The target was a PIN domain-containing protein from Streptosporangiaceae, with the sequence: MAEVVKRRQRVRPRELGALILDNEGLSRAATDRAMYVRLHAAHLDGRRVLTSAAILAEALRGTPRDAGIHRVLGGVVVEPVSKALGERAGKLIGAAGLATDQAVDAMVAATALAQEGPVVIVTSDVPHLTALTAGHERVQTVHVDKIGR

The starting design was a 92-residue minibinder: MKLIIEVRKIPGKFSLFGDKEPVKENPLAVKITDDNGNIYYLLIGKVDDKYKAKAISINAETGKLLMDMREIDEKDVESPENYLKLVKKINQ

A model of the two together, with the target as the first chain:
């Protein structure tokens, strides 16, 4: 016998949080059905699914192999890198004691910090993104192989 | 067994991940959680003047997604207590 609790919510989108994909997150979603299913679940939870425009430079090559990435991007908000976001990314690199080769990760981190509510960054580079978001407990990093827990 | 069924009315149109055309009339996003930690999702809406649904099942090991919308009866739209049964029918 099932006991059912029905709820109807009017929730501001920012309160439901965000899922942010780096290059590996996008690539995994294009090739791994389990990851693709979990992105659908995020949409149905009302979570925003985002990536940085900087990630497109890593993910796309202008070849037919890009088709899977473009399919995933049809459900992802691509955030531009504004002057303010680029400046924040540089400050995050400096505060973490990292080098310029983390510029793309830092733009992902800055994109995450610009979102309100709980944020999950999906990446294969958990140490660097954790360092770049240090001190911000509402932002978590999750390895692409462990998403969905 | 206890079920938590959360229903969210999406204002306006909704285009699910990868879909080219949105569900046009205020679709319902349904989340069902059972006592074992399994999570099920149901998207209910109108497509071509018929009620249709898409279902997702997620557990600790696997996830299932029916990519195509399936036609459902209008009475099932109004029966949240049966939504888990509807998810299981759609996924089978």
């Amino acid at each position: 016998m099932a006991e059912v609790v029905k709820r109807r919510q009017r929730v501001r989108p920012r309160e439901l949080g965000a899922l942010i994909l780096d290059n590996e997150g996008l690539s995994r979603a294009a090739t791994d059905r389990a990851m693709y299913v979990r992105l659908h679940a995020a949409h149905l939870d009302g979570r925003r699914v985002l990536t940085s425009a900087a990630i497109l430079a890593e993910a796309l090559r202008g070849t037919p192999r890009d088709a899977g990435i473009h399919r995933v991007l049809g459900g992802v908000v691509v955030e531009p890198v504004s002057k303010a976001l680029g400046e924040r990314a540089g400050k995050l690199i400096g505060a973490a004691g990292l080098a310029t080769d983390q510029a793309v990760d830092a733009m992902v981190a800055a994109t995450a910090l610009a979102q309100e509510g709980p944020v999950v960054i999906v990446t294969s580079d958990v140490p660097h993104l954790t360092a770049l978001t240090a001190g911000h407990e509402r932002v978590q990093t999750v390895h692409v192989d462990k998403i969905g827990r | 067994m206890k079920l938590i069924i959360e229903v969210r009315k999406i204002p306006g149109k909704f285009s699910l991940f990868g879909d080219k055309e949105p569900v046009k009339e205020n679709p319902l996003a349904v989340k069902i959680t059972d006592d074992n930690g399994n999570i099920y999702y149901l998207l209910i809406g109108k497509v071509d003047d018929k009620y249709k649904a898409k279902a997702i099942s997620i557990n600790a090991e696997t996830g299932k997604l029916l990519m195509d919308m399936r036609e459902i009866d209008e009475k099932d739209v109004e029966s949240p207590e049966n939504y888990l049964k509807l998810v299981k029918k759609i996924n089978q």

The site combined the target's extended N-terminal segment with a helical surface bearing Tyr36, Val37, His40, Leu44 and Asp45. At the start, the binder's first strand paired with the N-terminal segment through backbone hydrogen bonds, while its sheet and the loop carrying its Phe17 covered the helical surface. All structures and binding effects described here were computed, and experiments might show otherwise. Each candidate was made from, and compared with, the reference, meaning the best design up to that point.

K2Y seemed to leave predicted affinity where it was. Binder Lys2 had rested against target Glu3, whereas the tyrosine lay against target Lys6. One contact with the N-terminal segment apparently substituted for another, and the starting design remained the reference.

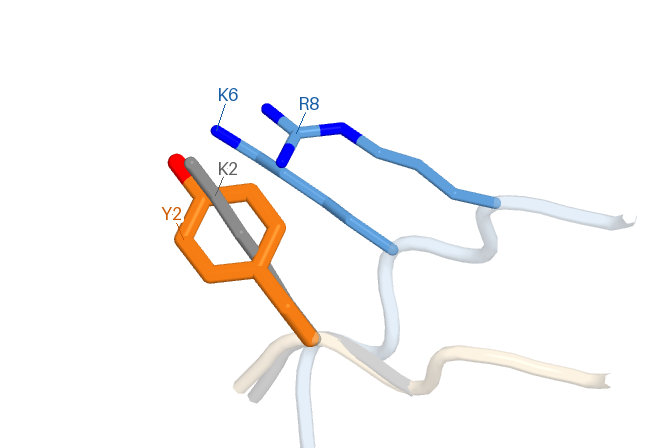
K2Y is shown near target Lys6 and Arg8, with the old binder laid onto the new pose, the old side chain gray, the new one orange and target residues blue. Each close-up shows one of several predicted models, with close polar atoms joined by dashes; only those that persist from model to model count as bonds in the text.

The predicted status of Y41R was greatly diminished affinity. On the binder's third strand, Tyr41 had lain against target Ala41, Leu44 and Asp45 and hydrogen-bonded to Asp45. With arginine, the complex could not be modelled with confidence. Although arginine can pair with aspartate, it probably could not replace a ring that covered nonpolar surface while positioning a hydroxyl. Tyrosine was retained.

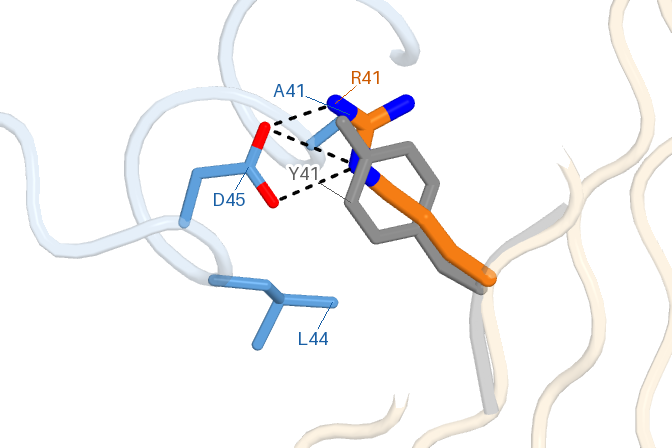
Y41R is shown with target Ala41, Leu44 and Asp45.

Binding was evaluated for A29V, which was predicted to help. Ala29, on the binder's second strand, had only grazed target Leu44, and the larger valine settled against it. Better coverage of that leucine plausibly outweighed the loss of contacts between binder Leu43 and target Leu44 and between binder Leu65 and target Val37. This candidate became the reference.

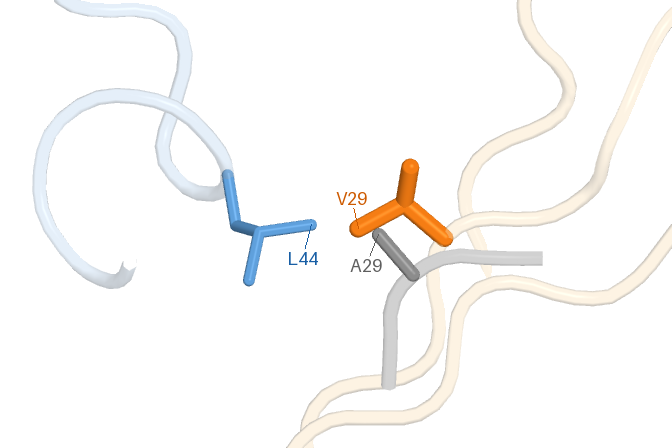
A29V is shown with target Leu44.

Together, L3E and A60E appeared to leave predicted affinity lower. Position 3, in the binder's first strand, lost its backbone hydrogen bonds to target Glu3 and Val5, and binder Met1, Ile5 and Tyr41 also gave up contacts. In a binder loop, Glu60 formed a salt bridge with target Arg38 in place of alanine's backbone hydrogen bond, while binder Ile58 gained contact with target His40. The losses may have outweighed these gains, but neither edit was tested alone, and both were dropped.

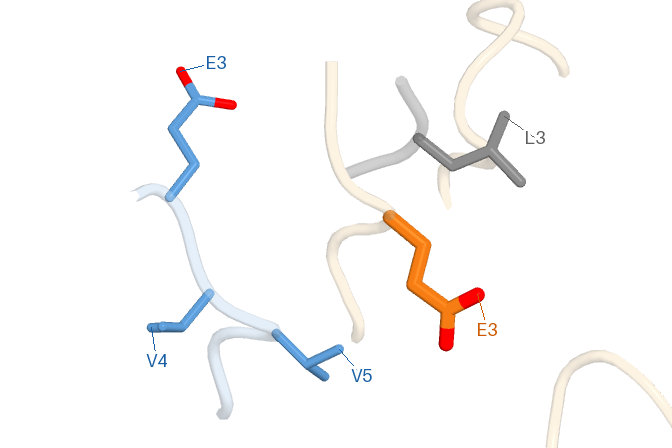
L3E is shown with target Glu3, Val4 and Val5.

For R8V with G18D, the computed status was affinity far below that of the reference. Arg8, on the binder's first strand, had hydrogen-bonded to the backbone of target Leu44, which valine merely brushed. Binder loop residue Gly18 had lightly touched target Gly74 and Gly75, whereas aspartate found no steady partner. The pose shifted: binder Val7 and Leu65 gained contacts, but binder Phe14 lost target Leu44, and binder Phe17 lost target Tyr36 and Leu39. Replacing a flexible glycine may have disturbed this aromatic loop, although the edits' effects could not be separated. Neither was kept.

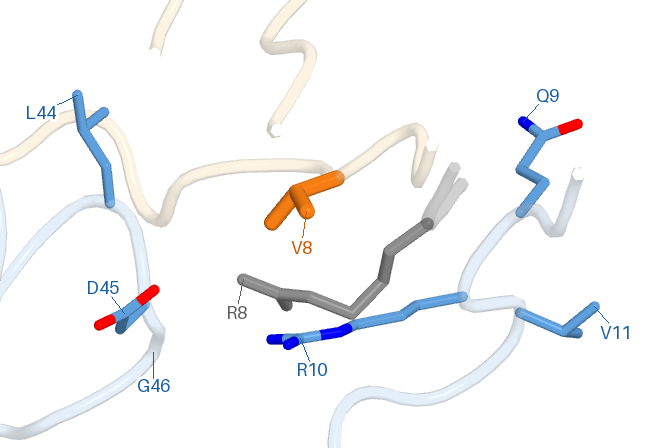
R8V is shown with target Gln9, Arg10, Val11, Leu44, Asp45 and Gly46.

Binding was evaluated for K2Y in the Val29 background, where it was predicted neither to help nor to hurt. This binder loop position exchanged contact with target Glu3 for target Val4, and binder Met1 and Leu3 lost backbone hydrogen bonds to the target's N-terminal segment. Pairing at this end therefore seemed dispensable, so its loss alone was unlikely to explain the result for L3E with A60E. The reference stood.

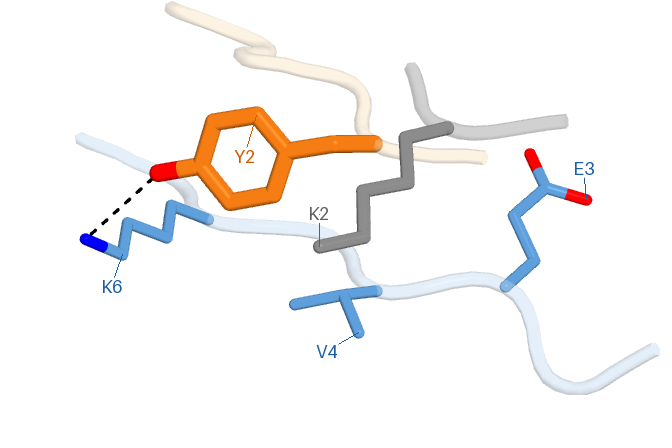
K2Y is shown with target Glu3, Val4 and Lys6.

K24F seemed to leave modelled affinity higher. Neither lysine nor phenylalanine at this binder loop position made steady contact with the target. Elsewhere, binder Leu43 regained target Leu44, and binder Leu65 traded its contacts with target Arg33 and His40 for Ala34 and Val37. An indirect effect on how the sheet sat was possible, but the contacts offered no direct explanation. The edit was carried forward.

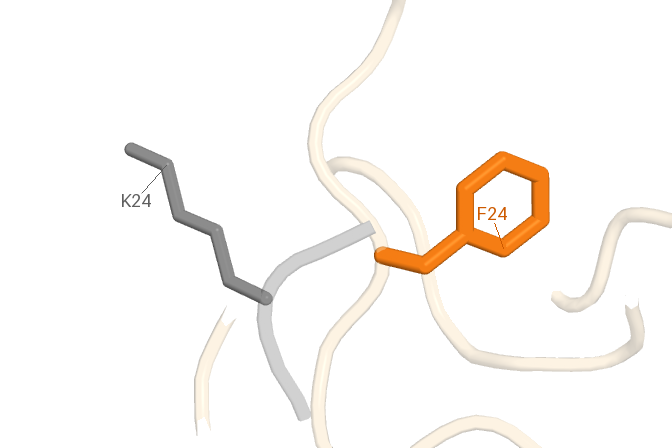
K24F is shown with the old binder laid onto the new pose and no target residue close enough to draw.

The predicted status of K54F with L65A was improved affinity over the reference. On the binder's fourth strand, Lys54 had scarcely reached target His40, whereas phenylalanine lay against both His40 and Leu44. On the fifth strand, Ala65 preserved leucine's contacts with target Ala34 and Val37 but lost Arg38. Binder Ile56 gained target Val37, while binder Phe17 lost target Val72 and binder Met67 lost a backbone hydrogen bond to target Arg33. An aromatic ring suits a surface of histidine and leucine, and the smaller alanine may have eased the fit, but neither edit could be credited separately. Both entered the reference.

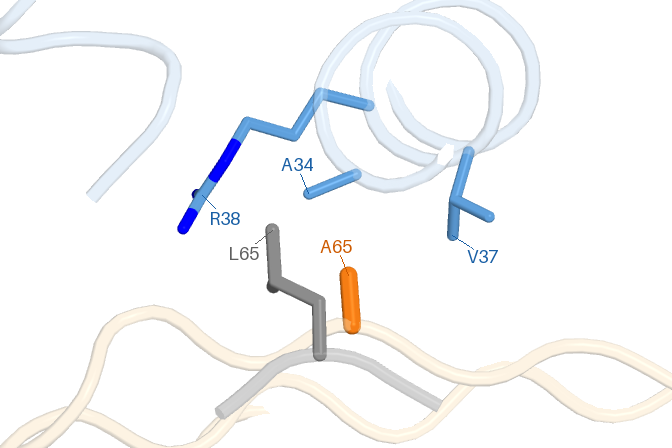
L65A is shown with target Ala34, Val37 and Arg38.

Binding was evaluated for K2Y on this new reference, and the prediction showed neither benefit nor harm. Binder Lys2 now rested against target Val5, while the tyrosine only skimmed target Glu3. The shifting partners of this position suggested that it had no fixed role, and lysine stayed.

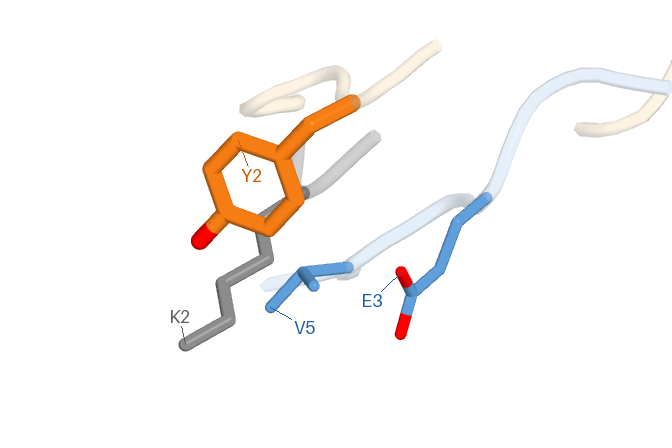
K2Y is shown with target Glu3 and Val5.

E81A appeared to leave expected affinity about the same. Glu81, in the binder's second helix, had no steady target contact, and alanine made only a glancing one with target Arg7. The charge presumably contributed little at this edge of the interface. The edit was not adopted.

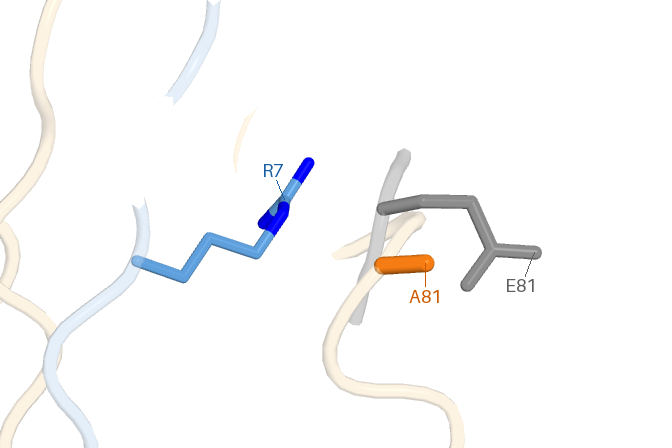
E81A is shown with target Arg7.

The modelled status of P80N was affinity retained from the reference. In the same binder helix, proline and asparagine alike just reached target Arg7. Binder Val7 gained a backbone hydrogen bond with target Gln9, while binder Val29 lost its contact with target Leu44. These changes may have offset each other, or the valine contact may have mattered less with binder Phe54 present. The reference was unchanged.

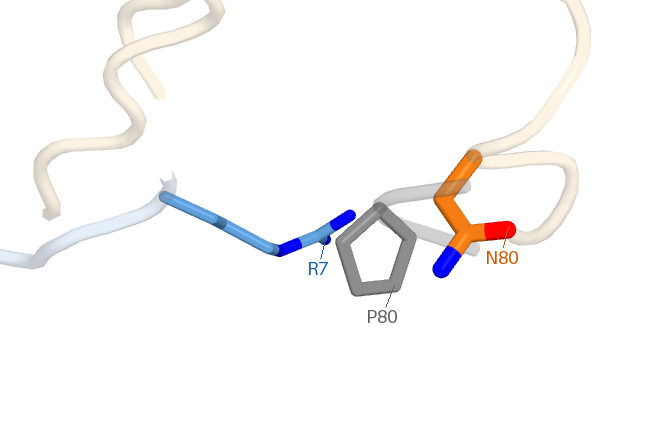
P80N is shown with target Arg7.

Binding was evaluated for I5H with F14L, which together had no clear predicted effect. On the binder's first strand, Ile5 had lightly touched target Arg7 and Arg8, and histidine remained marginal beside Arg7. Binder loop residue Phe14 had lain against target His43 and Leu44, which leucine only brushed. The ring thus seemed nonessential, though compensation between the edits could not be excluded. Neither was carried forward.

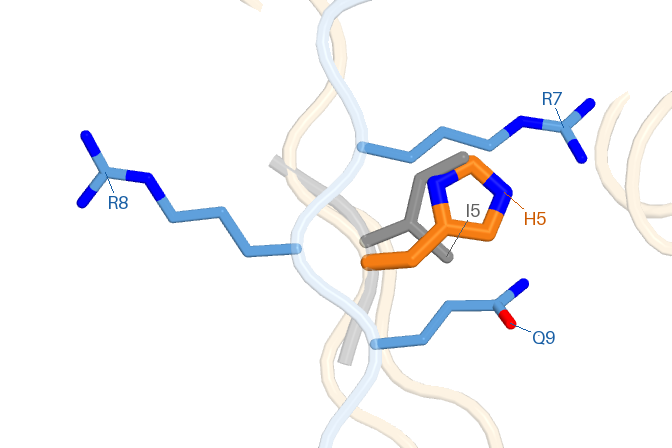
I5H is shown with target Arg7, Arg8 and Gln9.

R8A seemed to leave computed affinity where it was. The binder's first strand gave up the arginine's hydrogen bond to the backbone of target Leu44, while binder Ala8 and Ile10 came against target Arg12. This tolerance suggested that the large penalty for R8V with G18D arose from the aspartate, from valine specifically or from their combination, rather than simply from removing arginine. The reference kept Arg8.

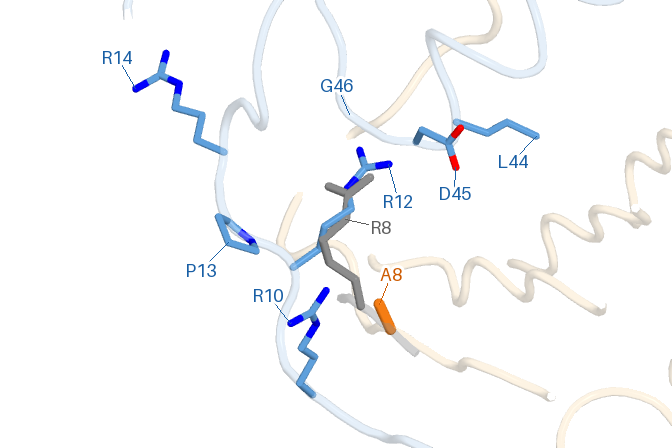
R8A is shown with target residues including Arg10, Arg12, Leu44 and Asp45.

For M1R, the predicted status was retained affinity. The binder's terminal methionine had made only slight contact with target Ala2 and Glu3, and arginine formed a backbone hydrogen bond with Glu3. Such a bond needs no particular side chain, and no salt bridge accompanied it. The edit was set aside.

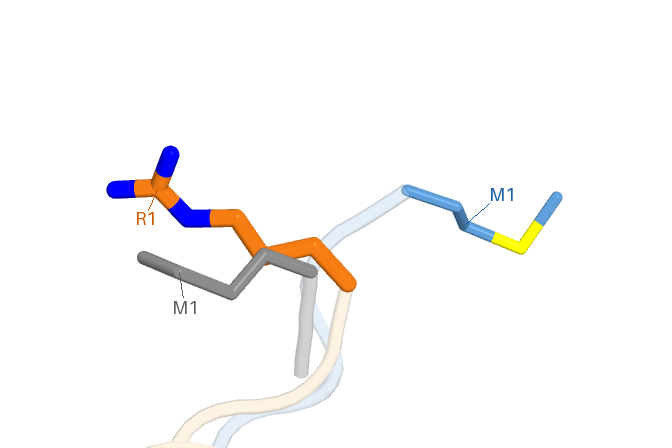
M1R is shown near target Met1, with the old binder laid onto the new pose.

Binding was evaluated for M1Y, which neither helped nor hurt in the model. Binder Tyr1 made the same backbone bond to target Glu3 and leaned against target Ala2, while binder Arg8 gained contact with target Val11. Chain ends are often mobile, which may explain why closer contact than methionine had made brought no advantage. The reference stayed as it was.

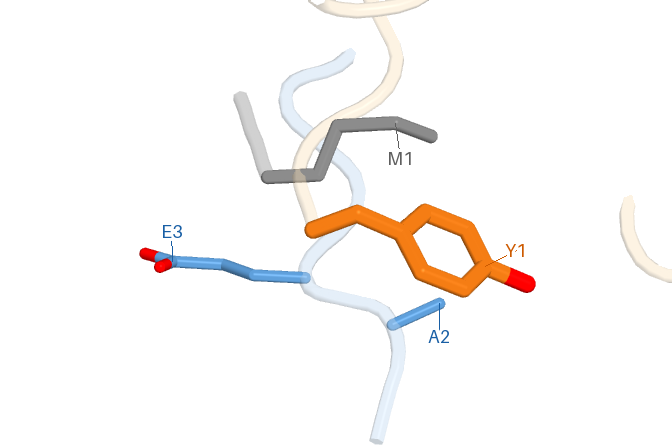
M1Y is shown with target Ala2 and Glu3.

I5T with F14Q appeared to leave predicted affinity essentially unchanged. On the binder's first strand, threonine made a backbone hydrogen bond with target Val5 in place of isoleucine's faint contacts with target Arg7 and Arg8. In the binder loop, Gln14 hydrogen-bonded to target His43, where phenylalanine had covered both His43 and Leu44. The polar bonds may have made up for the lost ring, although the similar result for I5H with F14L suggested that both positions were simply permissive. Neither edit was kept.

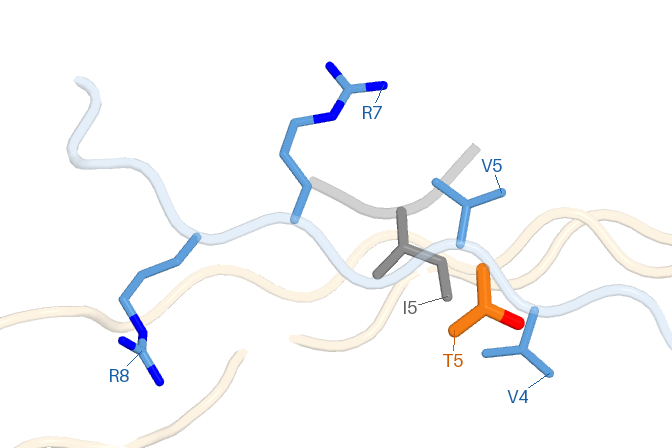
I5T is shown with target Val4, Val5, Arg7 and Arg8.

The computed status of M1K was affinity retained from the reference. Lysine replaced the light contacts of binder Met1 with a backbone hydrogen bond to target Glu3, as arginine and tyrosine had done. Charged and aromatic residues fared alike here, consistent with a terminus that contributed little, and methionine remained.

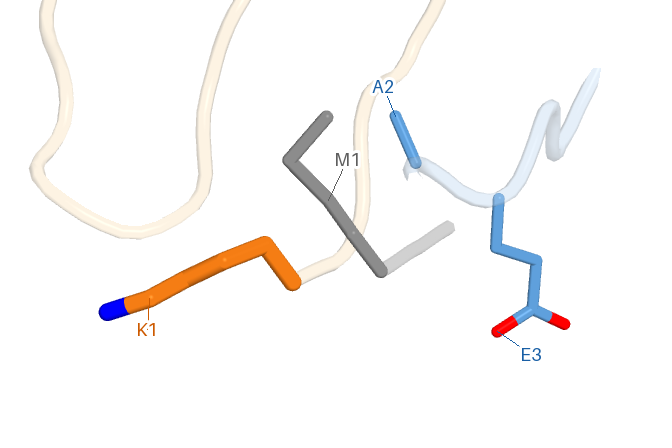
M1K is shown with target Ala2 and Glu3.

The best design overall carried K24F, A29V, K54F and L65A. It was predicted to bind far better than the starting design, and its interface was modelled with confidence. Its sequence was: MKLIIEVRKIPGKFSLFGDKEPVFENPLVVKITDDNGNIYYLLIGKVDDKYKAFAISINAETGKALMDMREIDEKDVESPENYLKLVKKINQ

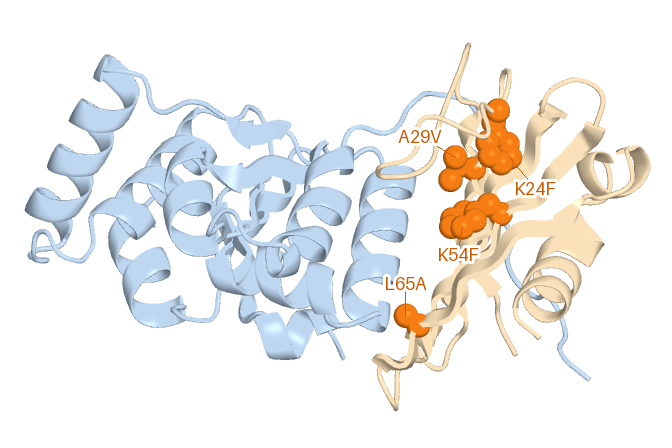
The whole final complex is shown with the target pale blue, the binder pale orange and the side chains that differ from the start as orange spheres.

Taken together, the predictions favored a binder that covered the target's helical surface around Val37, His40 and Leu44 with nonpolar and aromatic side chains. Binder position 41 called for tyrosine, which covered target Leu44 and hydrogen-bonded to target Asp45, itself salt-bridged to binder Lys31. Valine was preferred to alanine at binder position 29, and Phe54 with a small residue at 65 was favored as a pair. Binder Phe24 was also favored, without any steady target contact. Binder Phe17, Ile56 and Met67 supplied broad nonpolar contact, although they were never varied. The predictions argued against arginine at binder position 41 and against two pairs of edits, R8V with G18D and L3E with A60E. They were largely indifferent to the substitutions tried at binder positions 1, 2, 5, 14, 80 and 81, and so placed the priority on a close, mostly hydrophobic fit between the binder's sheet and the target's helix.